A nanobody against a bacterial DUF3108 domain: the interface, mutation by mutation

A single arginine, set among the β-strands of the target, gives this binding site much of its character: it is long, positively charged and within reach of both the first and third loops of the nanobody. The target is a DUF3108 domain-containing protein from a bacterium, and the binder is a 116-residue nanobody (VHH).

Target sequence: MRLAPFVVLSLAGIAQAQQAKFDVLVKGKKAGVATYAVSPYKGSGRLTRLRIVLADGSISESVSKTDATGAAVGSENSVRRGATGSKEVVTYDGRGDATIVRDKGKGVVVPFDRRGSRKDPSETWFRSVKPKPGTWAVFRALDPRKRVWEEVKVSYVGKRGAGNVVRQQRGGLMTVFTLDDAGIPLVIESGDLRMVRR

Starting nanobody sequence: QVQLQESGGGLVQAGGSLRLSCVASGRNFSGNDYVWFRQAPGKERKFVAAIPDDDTVYAESVKGRFTISRDNAKNTVHLQMNSLKPEDTAVYYCHSYNMATSGEYWGKGTQVTVSS

This is the structural model for those sequences.
């Protein structure tokens, strides 16, 4: 089995740091554990961290920082297996242009595609009243592996039991988040991957 | 900032048991994730077990036979190894990862030899 990296949508309406632990299932079989953490970042922004440890020896960590509008201001992604690993760091300048650094490599600049917005309108959905079912938002986010700006569509589906269902369409990948009322994940599903909060 | 020292290795017959210990020194022991790896001669280090926070994760080859645990009061992580097999023969390494700092540390390893 191979851990495929993905960006975890962070919609928490937070005043304080929050943490949640998950069982990780691959093709319905328990394969590891994860820890999700989110905290305020420079006021109304968010720092989100997801660490996944799998029984095949894969360890991944994703850190993302967003500003008060939900726009990315930095990210770090590391993956390791055994004694070897890789790390990818992305920073953004004031115009939204991204610099990508992989391990000890030279930085690569990817200019922001200004045909869209980096601001994420869904950023507010869990800070107070949730939107009506069927509400959606779009914004532009960098895929640092492909070095392209892509459209992210986030849709509020509505309640499923005690959880709020949100779909994210990004780069051909659909991820379904079931969030509690504070916007902290209860279940995350993407392809064969399913993470269930303990 | 974290120093790791493994102990408890040795020679044991197949079917036997050993208990490995990893004593950590340094700050914030309870905030680190701890992992056991093993390396057989001529092979890459392979994952054995992890204790991220209070959770446990095991490689399939050791599940049901090995138990990882931590003692925060003694800054120690243990690996209880039961029903040992010759294929468990390896140098066992303790590894620590700090989620907040991305710092990682390795011990020097302890030899486990399982005779048939």
């Amino acid at each position: 089995m191979r851990l495929a990296p993905f960006v975890v949508l962070s919609l928490a309406g937070i005043a304080q740091a929050q943490q949640a632990k998950f069982d990780v299932l691959v093709k319905g079989k328990k394969a590891g554990v994860a820890t999700y953490a989110v905290s305020p970042y420079k006021g109304s922004g968010r720092l989100t961290r997801l660490r996944i440890v799998l029984a095949d020896g894969s360890i991944s960590e994703s850190v993302s920082k967003t500003d008060a509008t939900g726009a990315a201001v930095g990210s770090e992604n590391s993956v390791r297996r055994g004694a070897t690993g890789s790390k990818e760091v992305v920073t953004y300048d004031g115009r939204g242009d991204a610099t990508i650094v992989r391990d000890k490599g030279k930085g690569v600049v990817v200019p922001f595609d200004r045909r869209g917005s980096r601001k994420d309108p869904s950023e507010t959905w869990f800070r107070s009243v949730k939107p009506k079912p069927g509400t959606w938002a779009v914004f532009r986010a960098l895929d640092p592996r492909k070095r392209v700006w892509e459209e992210v569509k986030v849709s509020y589906v509505g309640k499923r039991g005690a959880g709020n269902v949100v779909r994210q369409q990004r780069g051909g990948l659909m991820t379904v988040f079931t969030l509690d009322d504070a916007g902290i994940p209860l279940v995350i599903e993407s392809g064969d991957l399913r993470m269930v909060r303990r | 900032q974290v120093q790791l020292q493994e102990s408890g290795g040795g020679l044991v017959q197949a079917g036997g048991s050993l208990r490995l210990s990893c004593v950590a020194s340094g700050r914030n022991f309870s905030g680190n994730d701890y992992v056991w790896f093993r390396q057989a001669p001529g092979k890459e280090r392979k994952f054995v077990a992890a204790i991220p926070d209070d959770d446990t994760v095991y490689a399939e080859s050791v599940k049901g036979r090995f138990t990882i645990s931590r003692d925060n009061a003694k800054n120690t992580v243990h690996l209880q190894m039961n029903s040992l097999k010759p294929e468990d023969t390896a140098v066992y390494y303790c590894h620590s990862y700090n989620m907040a700092t991305s710092g990682e540390y390795w011990g020097k390893g302890t030899q486990v030899t399982v005779s048939s």

That arginine is target R51. Around it lay more positive charge (K21, K30, R49, R80 and R198), a nonpolar patch (V33, V53 and A55) and a few acids, including E61. Numbering runs sequentially along each chain, not by an antibody scheme.

In the starting model, binder D33 in CDR1 formed a salt bridge with R51. In CDR2, D53 paired with K21 and D55 with R198, while P52 and V57 lay against V33. In CDR3, Y97 touched R51 and hydrogen-bonded to E61, the backbone of M99 hydrogen-bonded to R49, and E104 paired with R80. Framework residue F47 covered A55 and G57.

Both the structures and the verdicts on binding, whether better, worse or unchanged, came from computation, not from experiment. Each mutant below was compared with the reference, meaning the best design up to that point.

1. The first mutant carried A100L, in CDR3 of the binder. The predicted effect on affinity was strongly detrimental, and the reference stayed as it was. A100 had made only marginal contact with target R49. With leucine there, the model could not settle on a reliable placement of the nanobody, so no new contacts can be read. The likely reason is size: leucine is much bulkier than alanine, and this spot may have had no room for it.

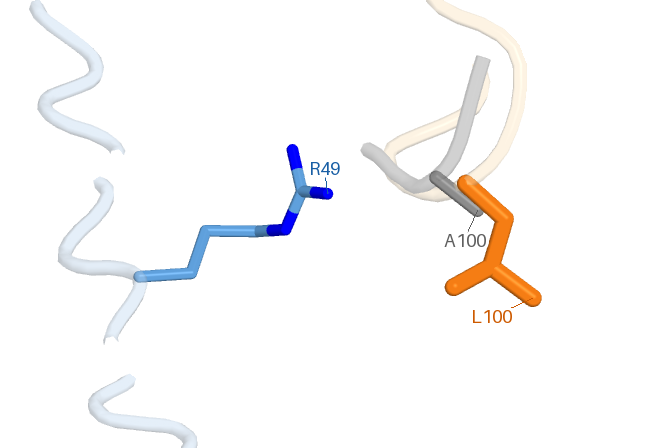
Close-up of A100L, with the old side chain in gray, the new one in orange and target residue R49 in blue. The close-ups each come from a single predicted structure, whose polar contacts are dashed; the text counts only contacts that most of the models share.

2. The next mutant combined D53G in CDR2 with S102G in CDR3. In this binder, the pair was predicted to boost binding, and it became the new reference. The contacts do not explain why. D53 had held a salt bridge with target K21, and G53 only grazed that lysine. S102 had no steady partner, and G102 made slight contact with R49. Elsewhere, D33 lost its packing against R51 and Y97 its hydrogen bond to E61. Because the two mutations came together, neither can be credited alone.

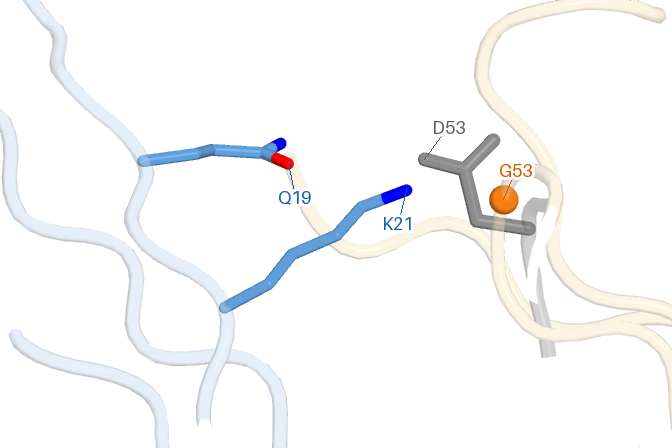
Close-up of D53G, with target residues Q19 and K21.

3. M99S changed a residue near the middle of CDR3. The predicted status was affinity far below the reference, which was kept. M99 had lain across target T35, R49 and R51, with its backbone hydrogen-bonded to R49. The serine version gave no dependable pose. Serine is small and polar, so it probably could not replace the broad nonpolar contact that methionine had supplied.

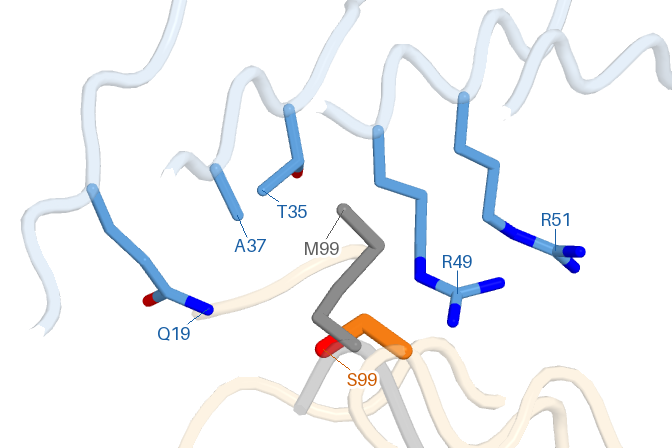
Close-up of M99S, with target residues Q19, T35, A37, R49 and R51.

4. V35W in CDR1 and G53W in CDR2 were tested together. The double mutant showed much reduced predicted binding, and the reference was unchanged. V35 had lightly touched target R51 and I59, and G53 had lightly touched K21. With two tryptophans in place, the predicted complex was no longer trustworthy. Two large rings at positions with only light contact may simply have been too bulky, though the test cannot say which one did the harm.

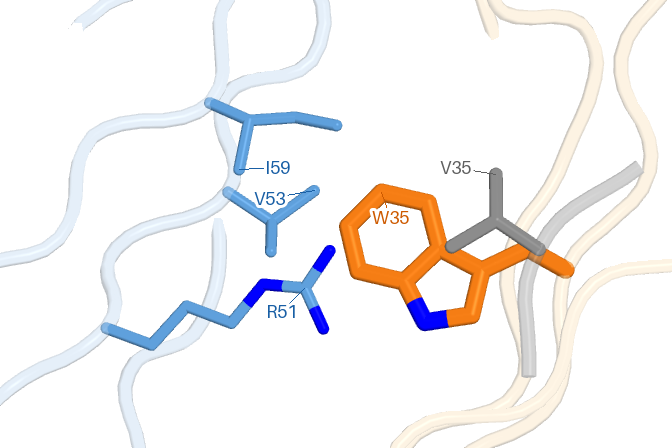
Close-up of V35W, with target residues R51, V53 and I59.

5. P52A altered CDR2 where it faces target V33. The predicted effect on affinity was strongly beneficial, and A52 was carried forward. Alanine kept the contact with V33. Around it, D33 gained a salt bridge with K21 and a hydrogen bond to T35, and F47 packed against A55, while V57 lost its contact with V53. Alanine is smaller than proline and lacks its rigid ring, which may have let the neighboring residues settle into these contacts.

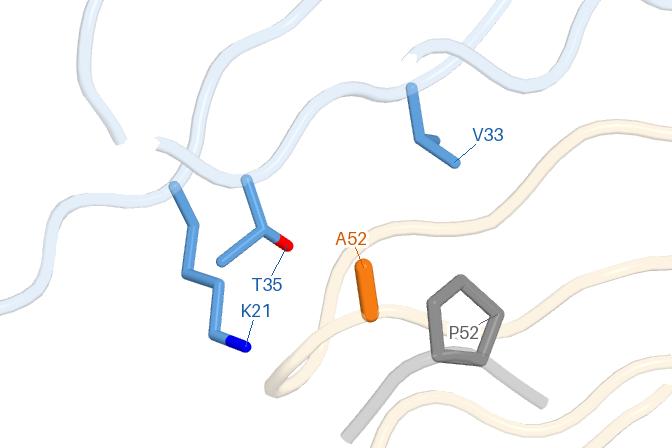
Close-up of P52A, with target residues K21, V33 and T35.

6. Y97L and E104F together changed two CDR3 residues. In this binder, the combination was predicted to reduce binding severely, so the reference stood. Y97 had packed against target R49, R51 and E61 and hydrogen-bonded to R49. E104 had paired with R80, despite sitting near the like-charged E61. The mutant had no reliable pose. Leucine has neither an aromatic ring nor a hydroxyl, and phenylalanine cannot form a salt bridge, so either loss could have contributed.

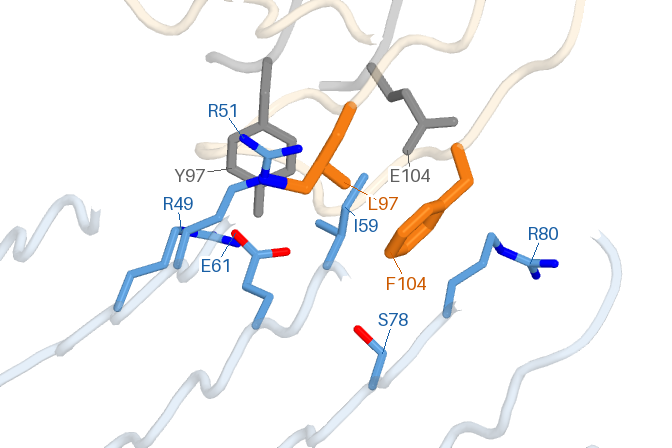
Close-up of Y97L and E104F, with target residues R49, R51, I59, E61, S78 and R80.

7. G102A added one methyl group in CDR3. Its predicted status was affinity far below the reference, which did not change. G102 had made only faint contact with target R49, and the alanine version could not be placed with confidence. The contacts do not account for so large a drop from so small a change.

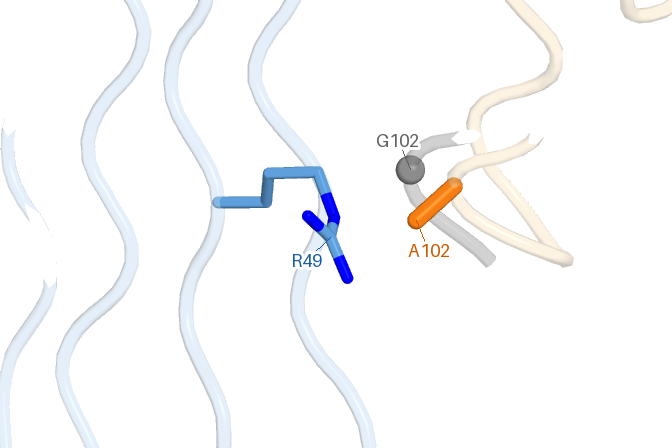
Close-up of G102A, with target residue R49.

8. A52D put an acid at the CDR2 position facing target V33. The mutant showed much reduced predicted binding, and A52 was retained. D52 formed a salt bridge with K21 and a hydrogen bond to T35, but D33 lost those same two interactions and returned to packing on R51. The contact between A52 and V33 disappeared, as did that between F47 and A55. The new polar contacts thus largely replaced existing ones, and a charged side chain probably suits the nonpolar surface of V33 poorly.

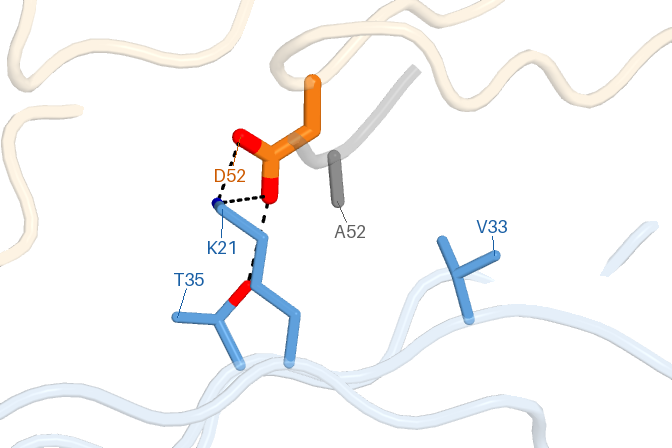
Close-up of A52D, with target residues K21, V33 and T35.

9. G31S changed a CDR1 residue at the margin of the interface. The predicted effect on affinity was essentially none, and the reference was kept. Both the glycine and the serine made only slight contact with target Q19 and K21. A small side chain that gains no firm partner would be expected to matter little.

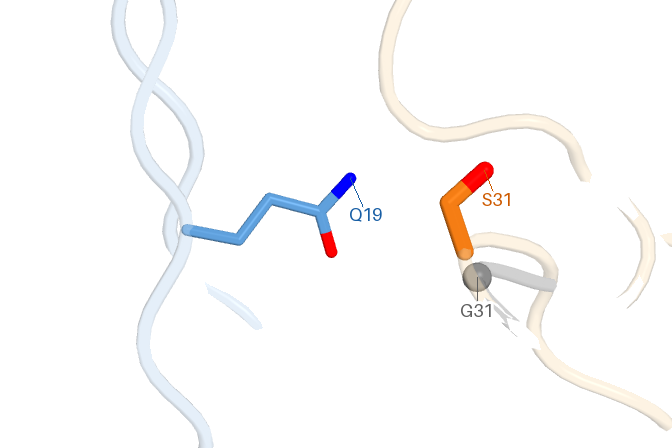
Close-up of G31S, with target residue Q19.

10. A50S and Y58W were introduced together in and beside CDR2. In this binder, the pair was predicted to reduce binding greatly, leaving the reference in place. A50 had packed against target V53, and Y58 had lightly touched A55. The mutant yielded no credible pose. Serine brings polarity to a nonpolar contact and tryptophan brings bulk; either might be at fault, and the test does not separate them.

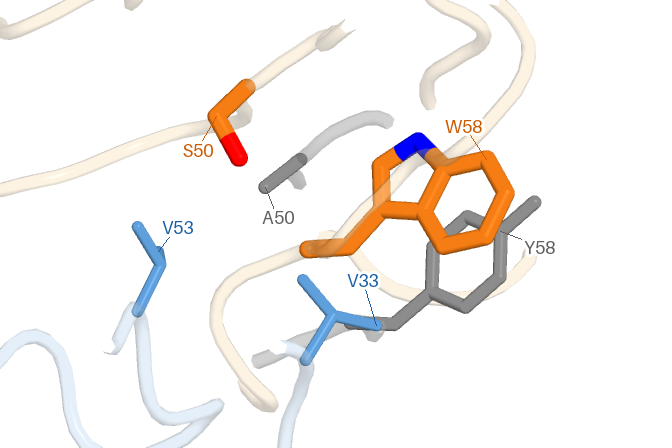
Close-up of A50S and Y58W, with target residues V33 and V53.

11. G53N returned a polar side chain to a CDR2 position occupied by glycine in the reference. Its predicted status was diminished affinity, and G53 was kept. Asparagine made fuller contact with target K21 than glycine had, yet the design ranked lower. Asparagine is uncharged and cannot form a salt bridge with the lysine, so the extra contact may have been worth little.

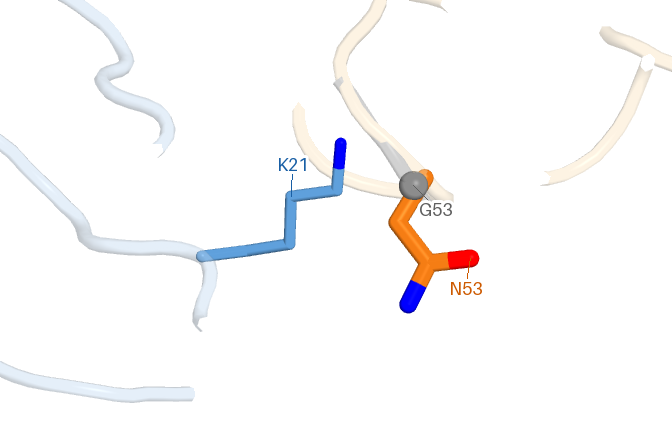
Close-up of G53N, with target residue K21.

12. M99I replaced one nonpolar CDR3 side chain with another. The mutant showed improved predicted binding to the target, and I99 entered the reference. Isoleucine kept the packing against target Q19, T35, A37 and R49. Contact with R51 was lost, as were the backbone hydrogen bond to R49, the contacts of Y97 with R49 and that of A50 with V53. The gain therefore does not come from a longer list of contacts; isoleucine's more compact, branched shape may simply fit this surface better.

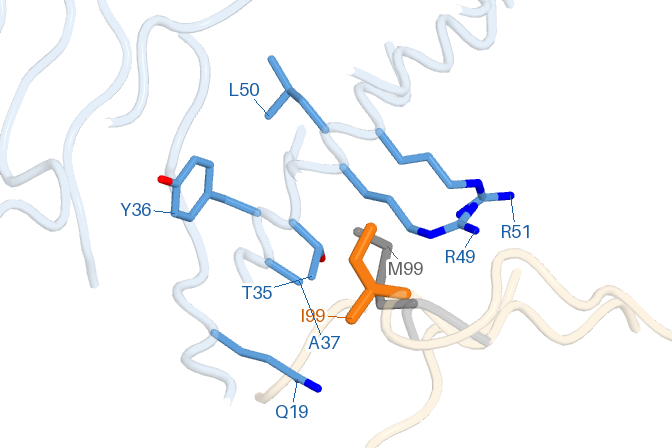
Close-up of M99I, with target residues Q19, T35, Y36, A37, R49, L50 and R51.

13. A59V enlarged a residue just after CDR2's main contacts. The predicted effect on affinity was none to speak of, and the reference remained. Alanine and valine alike only brushed target A55, so a modest increase in nonpolar size apparently changed little at this edge.

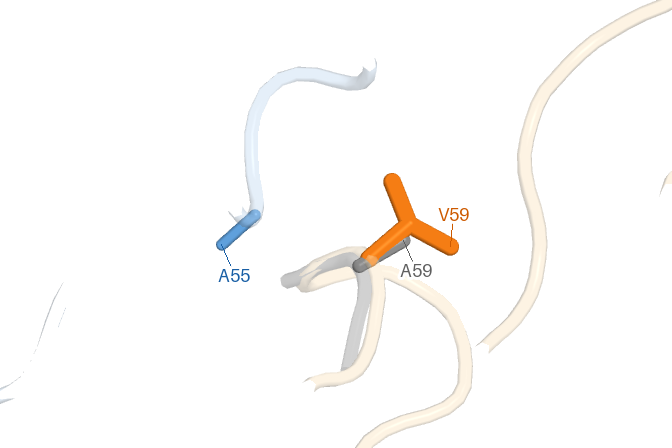
Close-up of A59V, with target residue A55.

14. D54S in CDR2 was combined with G102K in CDR3. In this binder, the pair was predicted to reduce binding sharply, and the reference was retained. D54 had formed a salt bridge with target R198, and G102 had touched R49 slightly. No firm pose emerged. Serine cannot replace the lost negative charge, and lysine adds positive charge near an arginine; both are plausible causes that this test leaves entangled.

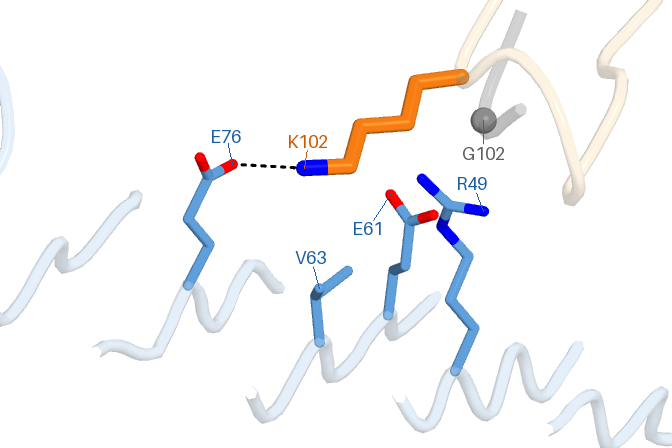
Close-up of G102K, with target residues R49, E61, V63 and E76.

15. Y97N tested the CDR3 tyrosine by itself. Its predicted status was affinity far below the reference, so Y97 stayed. The tyrosine had packed against target R51 and E61, whereas the asparagine version lacked a pose worth interpreting. Asparagine is polar but much smaller and not aromatic, so it probably could not fill the tyrosine's place.

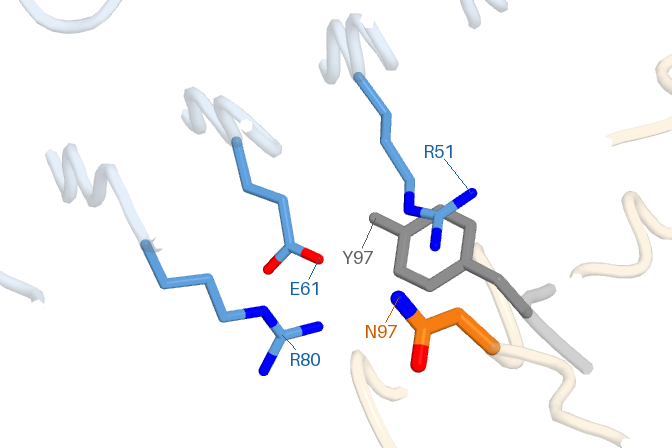
Close-up of Y97N, with target residues R51, E61 and R80.

16. D55L and A59V were made together in the CDR2 region. The double mutant showed essentially unchanged predicted binding, and the reference was not replaced. D55 had formed salt bridges with target K30 and R198 while sitting near the like-charged D23. L55 gave up those charge pairs but packed against K21, F22, D23, V33 and R198. D54 lost its salt bridge with R198, and residue 59 still barely met A55. Wider packing may have offset the lost charge interactions.

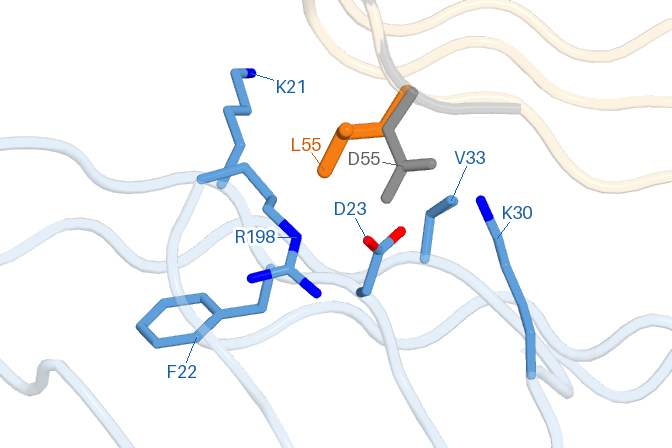
Close-up of D55L, with target residues K21, F22, D23, K30, V33 and R198.

17. Y97H placed a smaller ring at the CDR3 tyrosine position. The predicted effect on affinity was detrimental, though less so than for Y97N, and Y97 was kept. Histidine still packed against target R51 and hydrogen-bonded to E61, but no longer packed on E61. F37 gained contact with I59, while D54 lost its salt bridge with R198. Histidine keeps some aromatic character but not tyrosine's size, which may explain the intermediate result.

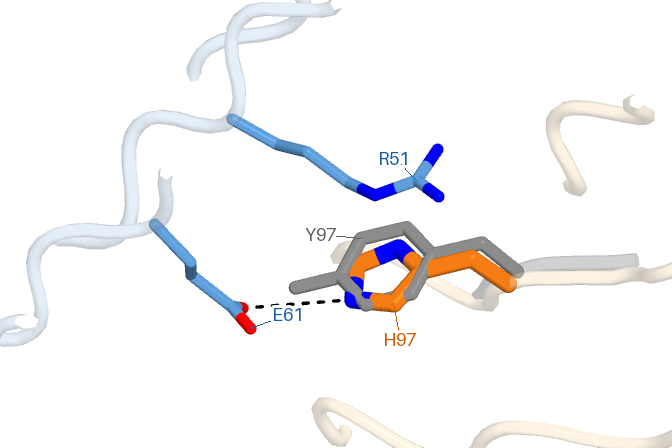
Close-up of Y97H, with target residues R51 and E61.

The overall best was therefore the reference set by M99I, which differs from the start by P52A, D53G, M99I and S102G. It was predicted to bind far better than the starting design, in a confidently modelled complex.

Final nanobody sequence: QVQLQESGGGLVQAGGSLRLSCVASGRNFSGNDYVWFRQAPGKERKFVAAIAGDDTVYAESVKGRFTISRDNAKNTVHLQMNSLKPEDTAVYYCHSYNIATGGEYWGKGTQVTVSS

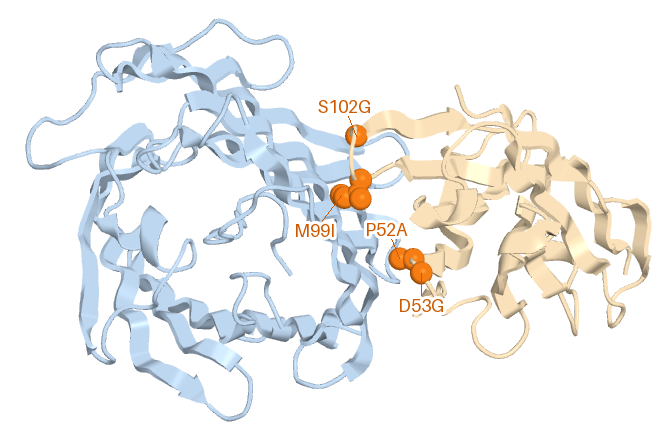
The whole final complex, with the target in pale blue, the binder in pale orange and the side chains that differ from the start as orange spheres.

What this target wants from a binder, as far as the predictions go, is a nonpolar center ringed by well-placed acids. At position 99 they favor a compact nonpolar side chain, isoleucine over methionine, against target Q19, T35, A37 and R49; serine fared badly. At position 97 they favor tyrosine beside R51 and E61: histidine was weaker, asparagine much weaker, and leucine failed in a double mutant.

At position 52, facing V33, they favor small, nonpolar alanine over proline or aspartate. F47 and V57 extend this nonpolar contact over V53, A55 and G57. Among the acids, D33 reaches K21 and T35, D54 reaches R198, and E104 reaches R80. Keeping them is sensible, although D54 and E104 were changed only alongside other residues. D55 pairs with K30 and R198, but leucine there appeared tolerable.

Glycine is favored over asparagine at position 53, and over alanine at position 102, although the contacts explain neither preference well. Bulk at position 100 is best avoided, and tryptophan at 35, 53 or 58 remains suspect, since it was tried only in pairs. Positions 31 and 59 accepted small changes without apparent gain, so they offer little leverage.